Designing a minibinder for a bacterial cyclic nucleotide-binding domain

How does a small protein grip a surface that mixes greasy side chains with charged ones? Covering leucine, methionine and phenylalanine releases water, but covering a charge is costly unless it finds a partner. That is the problem posed by this largely helical site on a bacterial cyclic nucleotide-binding domain-containing protein. Every structure and outcome here is computed, plausible but unverified by experiment.

The target: MDTVKALKQSPLFADFSDREIGSVVETARERSFAKGEKIIEEGAEGGRAFYVLLDGTAQARKGDIVLADFGPGDYFGEMALLLEDTPRTADVLATGDTHCLLITSWDLRALIKVHPRAGDKIMAELANRFHNNLMAELDSRLRSSDPAPGD

The starting binder, 69 residues long: SPKFIKVLKKLVEDFKKMAKKKGVPGEKVLFVFKSMDKAFKKYDDGEISPEELLQEIKDFVKKFLKKLQ

Predicted structure:
């Protein structure tokens, strides 16, 4: 397992220097999950943390629907940082033995404060993901409000 | 402006365009749009952090989605 290599693969940390990556590794905690273990449970009250997958694989699911597959460098669970009082929107399951870096909202705020340039890039990536999720949700809701095909 | 602000402004623009394209009544969205613009001004004035700005935008989106139900 190469934590630095995995972090450099992540869109969140792609432009971080080695020193900035070192700060992430020192600040965050590592967690391990066995194959089949739920890392995030749909409907649970959100923790104030998200996960960066360092090694292994994971999968986001909503019921029987596979939403995404994750490998080293991918991240998930970040919406809990931004949507307090909102339940987790999907399950995330380890599909093999995994090692993750757990980053709390406090850890992220500290990293952004110390590294403003890198902080801007992290916030932009999070906003991009929010943008994509919002457009999909809004399209779905506004589609259901359209008139039925007329006669 | 920073990358974050540029992305977030595009998010709000796309949100406004989709609401207009789908014919959402102006009175339902006017408060939300004004609130979003106000949040950006607070950020520009240094009153709130980037994290707080994103949280406010998300909160206004959440309120809007509830009004669509």
């Amino acid at each position: 397992m190469d934590t630095v290599k995995a972090l450099k693969q992540s869109p969140l940390f792609a432009d971080f220097s080695d020193r900035e990556i070192g700060s992430v590794v020192e600040t965050a905690r590592e967690r391990s999950f066995a194959k089949g273990e739920k890392i995030i449970e749909e409907g649970a009250e959100g923790g104030r943390a998200f996960y960066v997958l360092l090694d292994g694989t994971a999968q986001a699911r909503k019921g029987d629907i596979v939403l995404a597959d994750f490998g080293p460098g991918d991240y998930f669970g970040e919406m809990a940082l931004l949507l307090e009082d909102t339940p987790r929107t999907a399950d995330v399951l380890a599909t093999g033995d995994t090692h993750c870096l757990l980053i709390t909202s406090w850890d992220l705020r500290a990293l952004i404060k110390v590294h403003p340039r890198a902080g801007d890039k992290i916030m932009a990536e999070l906003a991009n993901r929010f943008h994509n999720n919002l457009m999909a949700e809004l399209d779905s809701r506004l589609r259901s409000s359209d008139p039925a095909p007329g006669d | 402006s920073p990358k974050f602000i540029k992305v977030l402004k595009k998010l709000v623009e796309d949100f406004k365009k989709m609401a207009k394209k789908k014919g959402v009544p102006g009175e339902k969205v006017l408060f939300v749009f004004k609130s979003m613009d106000k949040a950006f001004k607070k950020y520009d004035d240094g009153e709130i952090s980037p994290e707080e700005l994103l949280q406010e935008i998300k909160d206004f989106v959440k309120k809007f989605l509830k009004k669509l139900q």

The binder lays its first and third helices against the target. Mutations always belong to the binder, and each variant is built from and compared with the reference, the best design so far.

1. Is binding preserved, improved or reduced following V24→M with L65→F? Reduced, the model predicts. In the binder's loop, M24 meets target L142 just as valine did. In helix 3, F65 keeps target E137 and R141 and adds L134 and L138, but the hydrogen bond involving backbone between position 65 and R141 disappears. That loss may outweigh the wider contact, though neither mutation is tested alone.

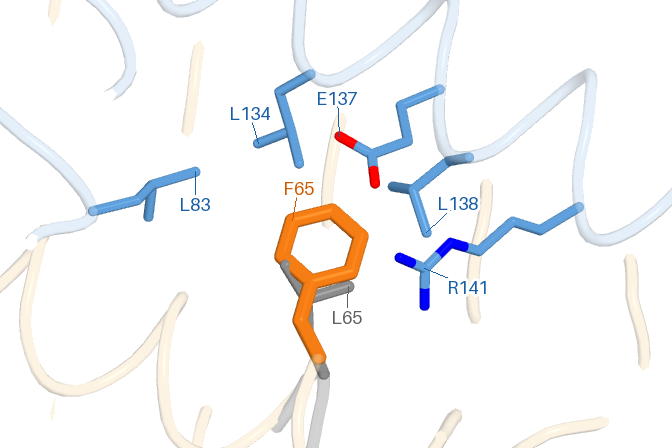
L65→F near target L134, E137, L138 and R141, with the old binder laid onto the new pose, the old side chain gray, the new one orange and target residues blue. Here and below, any dashes link polar atoms that lie close in one sampled model; the text follows the consensus of the predictions, so the two can differ.

2. What is the binding outcome of Q55→M with F64→M, both in helix 3? No meaningful shift is predicted. Position 55 only grazes the target near L82, before and after. M64 gives up the phenylalanine's contact with target L138, while binder L65 picks up target L134. Either these changes cancel or they matter little, and the reference stays.

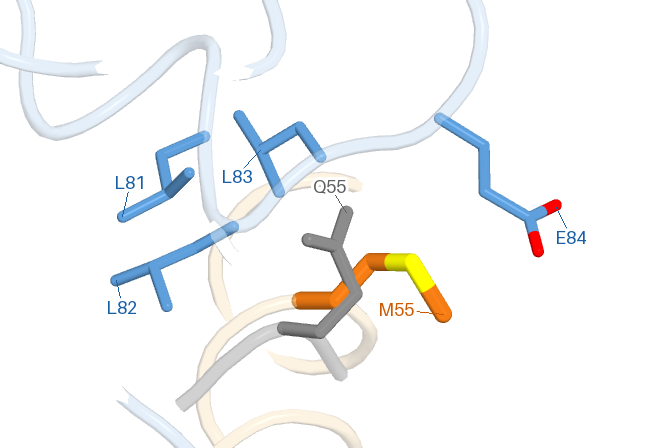
Q55→M beside target L81, L82, L83 and E84.

3. Would you expect K58→D to loosen the binder's hold? Yes, the predicted hold is far looser, and the model can no longer place the binder reliably. In helix 3, K58 lies against target L83 and F130. Lysine carries its charge at the end of a long hydrocarbon stalk, whereas aspartate is short, so it probably forces a charge onto that greasy patch.

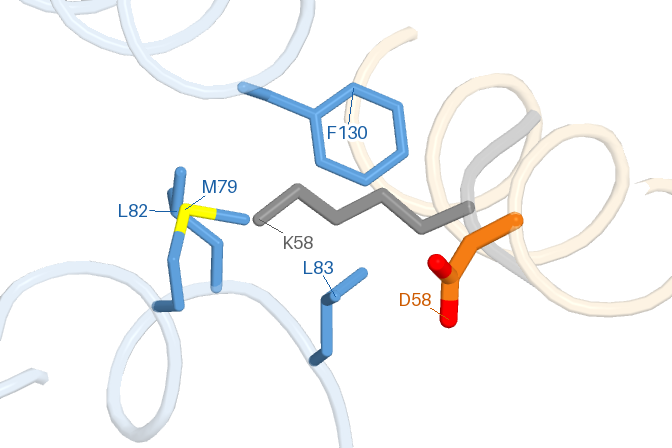
K58→D among target M79, L82, L83 and F130.

4. Is the variant with K3→D, F4→K and L11→Y affinity-enhancing, affinity-reducing or neutral? Strongly affinity-reducing by prediction, with no dependable binding arrangement. In the reference's first helix, K3 sits against target D120, F4 covers M123 and A127, and L11 meets F130, H131 and L134. The variant puts acid beside acid, a charge on a nonpolar surface and a bulky ring in leucine's place. Any of these could be responsible.

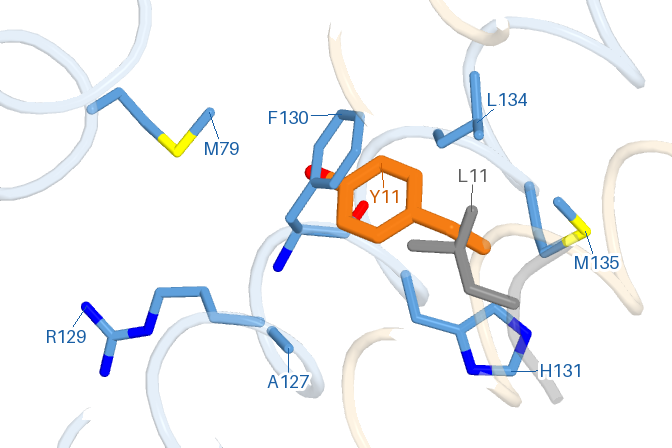
L11→Y near target F130, H131 and L134, with the variant laid onto the earlier design's pose.

5. Does K22→G make the binder less effective? Yes, it is predicted to bind less well. From the loop after helix 1, K22 forms a salt bridge with target D139 and leans on L142. Glycine loses the bridge and only brushes L142, and binder V61 also slips off target F130. The missing charge pair is a likely cause, perhaps along with a floppier loop.

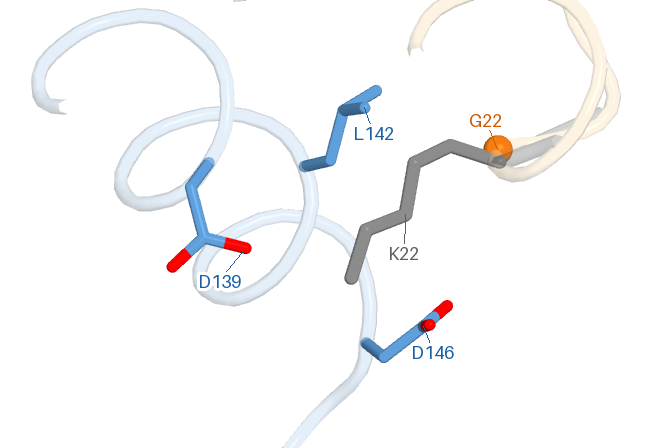
K22→G near target D139, L142 and D146.

6. Do D14→A and E51→D make a better or a worse binder? A much worse one in the model, which finds no convincing complex. D14 in helix 1 hydrogen-bonds to target H131 and touches M135, and alanine cannot make that bond. E51 in helix 3 rests on target M123, where aspartate would bring the charge closer to the backbone with less hydrocarbon to offer. We cannot separate the two effects.

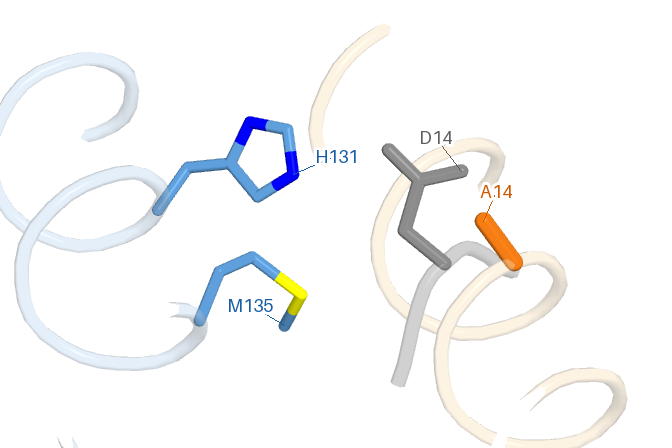
D14→A near target H131 and M135, with the variant laid onto the earlier design's pose.

7. Is binding preserved, improved or reduced after L11→F, K22→L and K58→Q? Predicted binding is sharply reduced, and the binder's position becomes uncertain. F11 asks for more room beside target F130 and H131, L22 cannot pair with target D139, and Q58 brings a polar amide toward target L83 and F130. Each is a plausible liability at a position already seen in a losing variant.

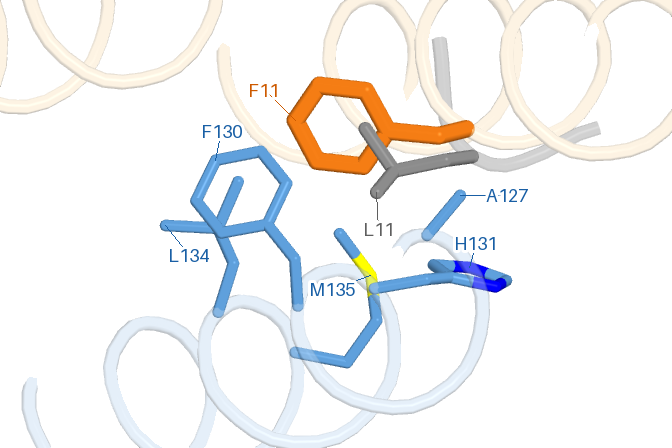
L11→F among target A127, F130, H131, L134 and M135.

8. What follows for binding from P2→W? A predicted reduction, with no trustworthy placement of the binder. P2 sits at the start of helix 1 and makes only a glancing contact with target D120, which hardly explains the result. Proline often suits a helix's first turn, so replacing it with a large ring may disturb that end.

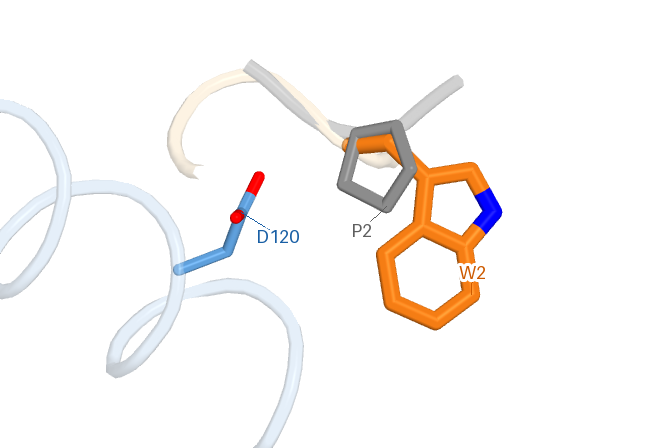
P2→W beside target D120.

9. Would you expect D59→R to loosen the hold? No, the model has it tightening, and this variant becomes the reference. Neither residue at this helix 3 position touches the target consistently, so direct contacts do not explain the gain. The charge reversal might act at a distance or alter how the helix sits. In the new reference, binder K58 and K62 hydrogen-bond to target backbone at L81 and L82, and at E84, respectively.

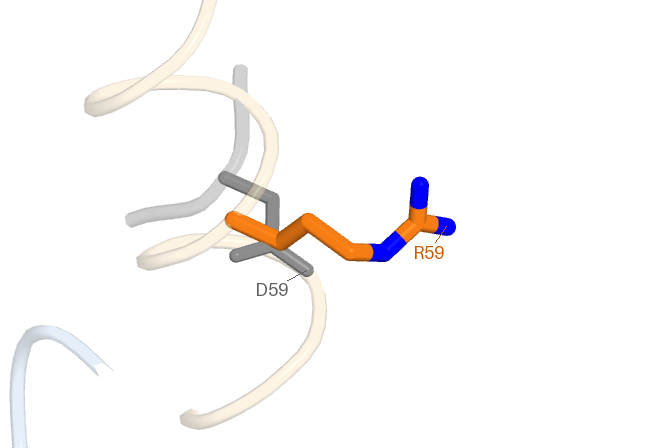
D59→R, with no target residue close enough to be drawn.

10. How would you classify the effect of K3→L, L11→V and L65→V on affinity? As affinity-reducing, according to the prediction. L3 keeps the backbone hydrogen bond with target D120, removes a positive charge near target K121 and touches A124. But V11 no longer reaches target L134, and V65 loses target E137, L138 and the hydrogen bond with R141. As with F65, that bond vanishes in a losing variant, which is suggestive but not proof.

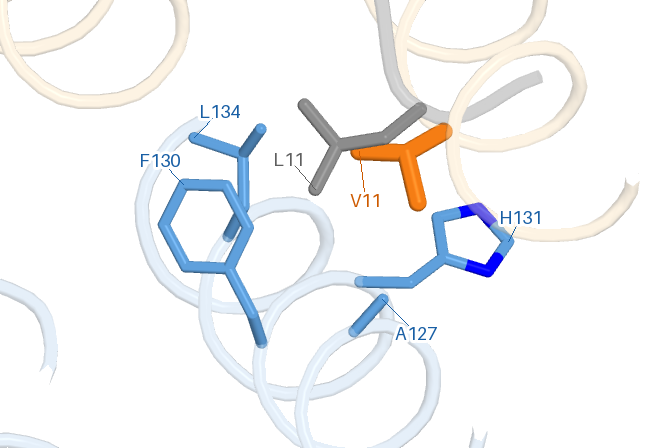
L11→V near target A127, F130, H131 and L134.

11. Do F4→P and K62→Q leave the binder less effective? Yes, far less by prediction, and no reliable complex emerges. F4 covers target M123, A124 and A127 and shares a backbone hydrogen bond with D120. Proline removes the aromatic ring and lacks a backbone NH to donate. Glutamine at 62 may also weaken the lysine's bond to the backbone of target E84.

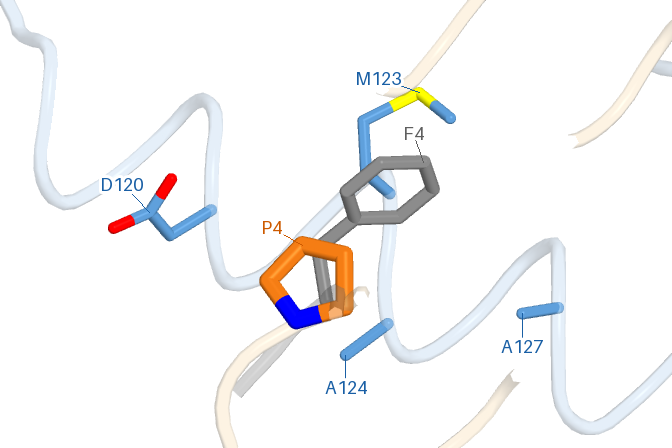
F4→P near target D120, M123, A124 and A127.

12. Is the binder better or worse with L11→V and K58→M? Better, as computed, and both mutations pass into the reference. V11 again holds target F130 and H131 without L134. M58 gives up lysine's hydrogen bonds to the target backbone but keeps L82, L83 and F130 and adds M79, while binder Q55 settles against L82. An uncharged chain in this greasy pocket is the likelier source of the gain, although it is not isolated.

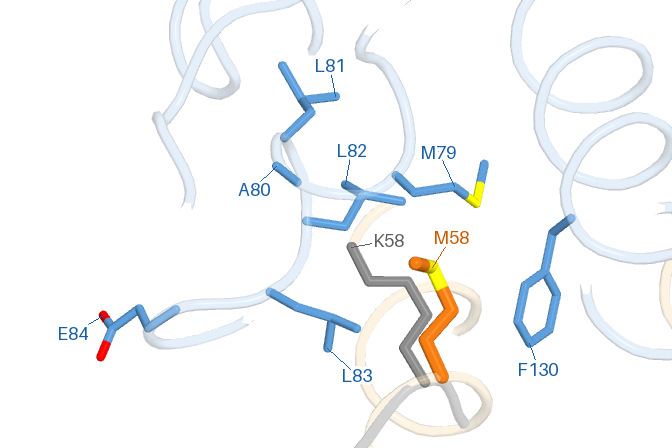
K58→M among target M79, L82, L83 and F130.

13. Does M58→F preserve, improve or reduce binding? It preserves predicted binding, so the reference keeps methionine. Phenylalanine meets the same target residues: M79, L82, L83 and F130. The pocket seems to accept either a flexible nonpolar chain or a ring, with no evident reward for extra bulk.

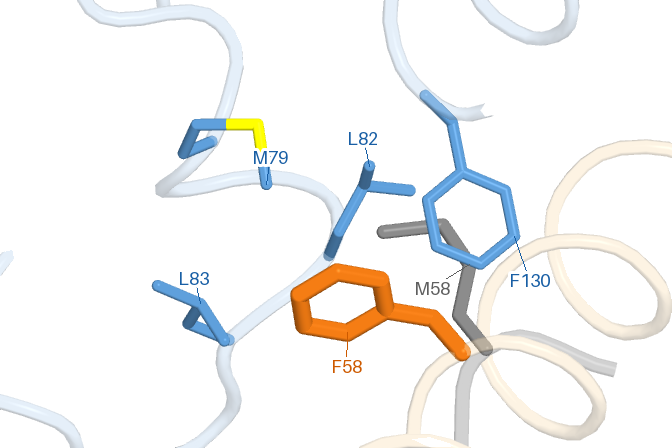
M58→F among target M79, L82, L83 and F130.

14. What happens to binding with P50→A and L54→E? A large predicted reduction, leaving the binder without a credible position. P50, at the start of helix 3, only skims target I112 and M123, whereas L54 nestles against L82 and M123. Burying a glutamate there would be costly, which makes it the stronger suspect, though losing the proline may contribute.

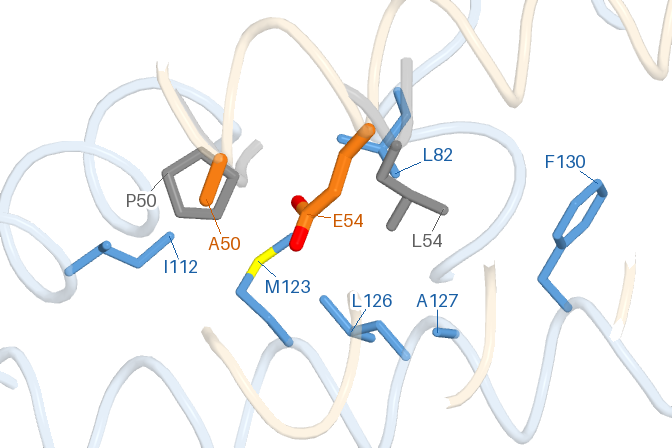
L54→E and P50→A near target L82, I112, M123 and F130, with the variant laid onto the earlier design's pose.

15. Should F4→L with P50→F loosen the hold? Yes, greatly in the model, which cannot settle on a bound arrangement. Both positions border target M123. Leucine may cover less of target M123, A124 and A127 than F4 does, while a ring at 50 may crowd target I112. Keeping both positions nonpolar is apparently not enough.

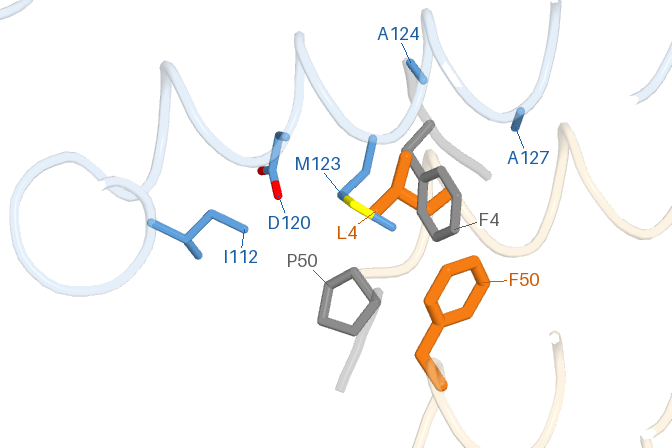
F4→L and P50→F near target I112, M123, A124 and A127.

16. Are F4→M and V11→H together affinity-enhancing, affinity-reducing or neutral? Strongly affinity-reducing in prediction, with the binder's placement again in doubt. Methionine replaces the flat ring over target M123 and A127, and histidine brings a larger, polar group toward target F130 and H131. Every replacement of F4 and every ring at 11 has now come in a much poorer variant, but always alongside other mutations.

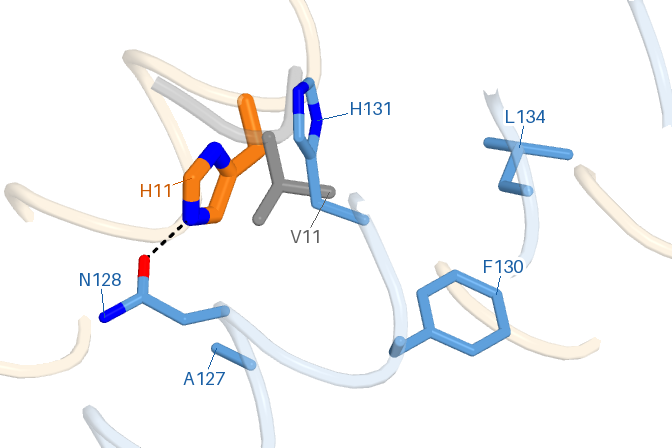
V11→H near target A127, F130, H131 and L134.

17. Do E51→I and V61→A make the binder less effective? No, it is predicted to be more effective, and both are carried forward. In the reference, E51 forms a salt bridge with target R109. I51 trades that for nonpolar contact with target L108, R109 and M123. A61 keeps target L134 but leaves F130, while binder M18, F64 and L68 gain target D139, L138 and R141, respectively. The isoleucine may supply the gain, or the smaller alanine may let the helix settle.

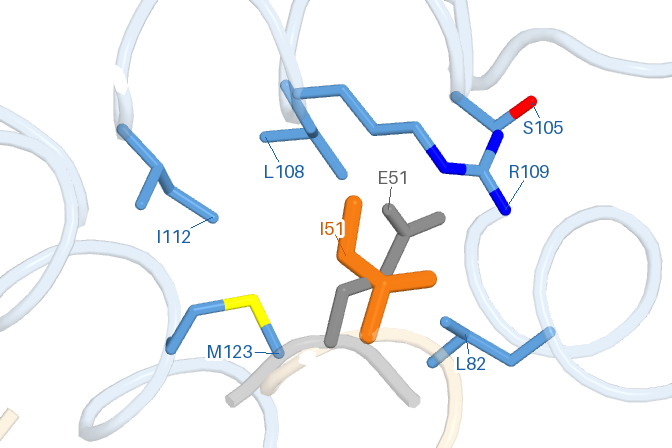
E51→I near target L108, R109, I112 and M123.

18. Do M18→R, S49→D and Q55→G yield a better or a worse binder? A better one, the model says, and all are kept. R18 in helix 1 retains target L138, adds M135 and forms a salt bridge with D139. In the loop before helix 3, D49 pairs with target R109, where serine had no lasting contact. G55 largely lets go of target L82, while binder L54 gains L126 and A127. The new charge pairs at the edges are a reasonable explanation, though no mutation is tested alone.

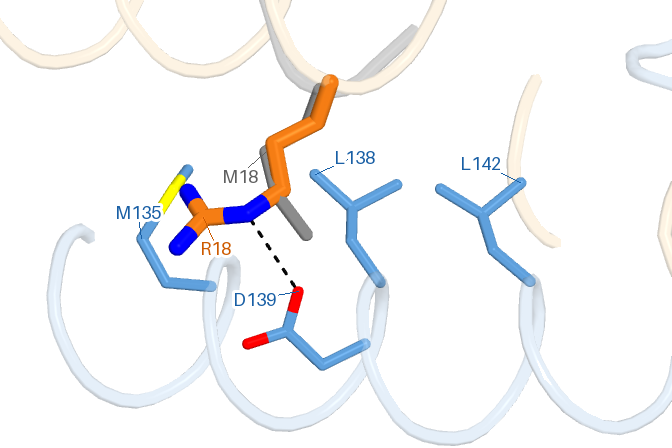
M18→R near target M135, L138, D139 and L142.

This last variant is the best overall, with a confidently modelled interface and far better predicted binding than the start. It carries L11→V, M18→R, S49→D, E51→I, Q55→G, K58→M, D59→R and V61→A.

The final binder: SPKFIKVLKKVVEDFKKRAKKKGVPGEKVLFVFKSMDKAFKKYDDGEIDPIELLGEIMRFAKKFLKKLQ

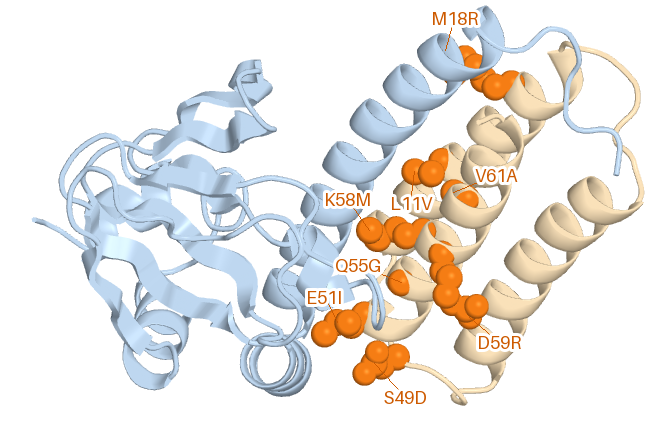
The whole final complex, with the target pale blue, the binder pale orange and side chains that differ from the start as orange spheres.

So what does this target want? The predictions favor a nonpolar core built from both helices. In binder helix 1, that means phenylalanine at 4 over target M123 and A127, a modest aliphatic residue at 11 against F130 and H131, and the untested F15 against L134 and L138. In helix 3, it means isoleucine at 51 near target L108, leucine at 54 against L82 and M123, methionine or phenylalanine at 58 beside M79, L83 and F130, and leucine at 65 near R141. Alanine suffices at 61.

Around that core, the predictions favor matched polar partners: binder D14 for target H131, R18 for D139 and D49 for R109. They also favor lysine at 22, which ends up meeting target S145 and D146, and arginine at 59, for reasons the contacts leave open. They argue against aspartate at 58, glycine at 22 and tryptophan at 2. Less certainly, since these mutations came in groups, they warn against acid at 54, rings at 11 and replacing F4, P50 or L65.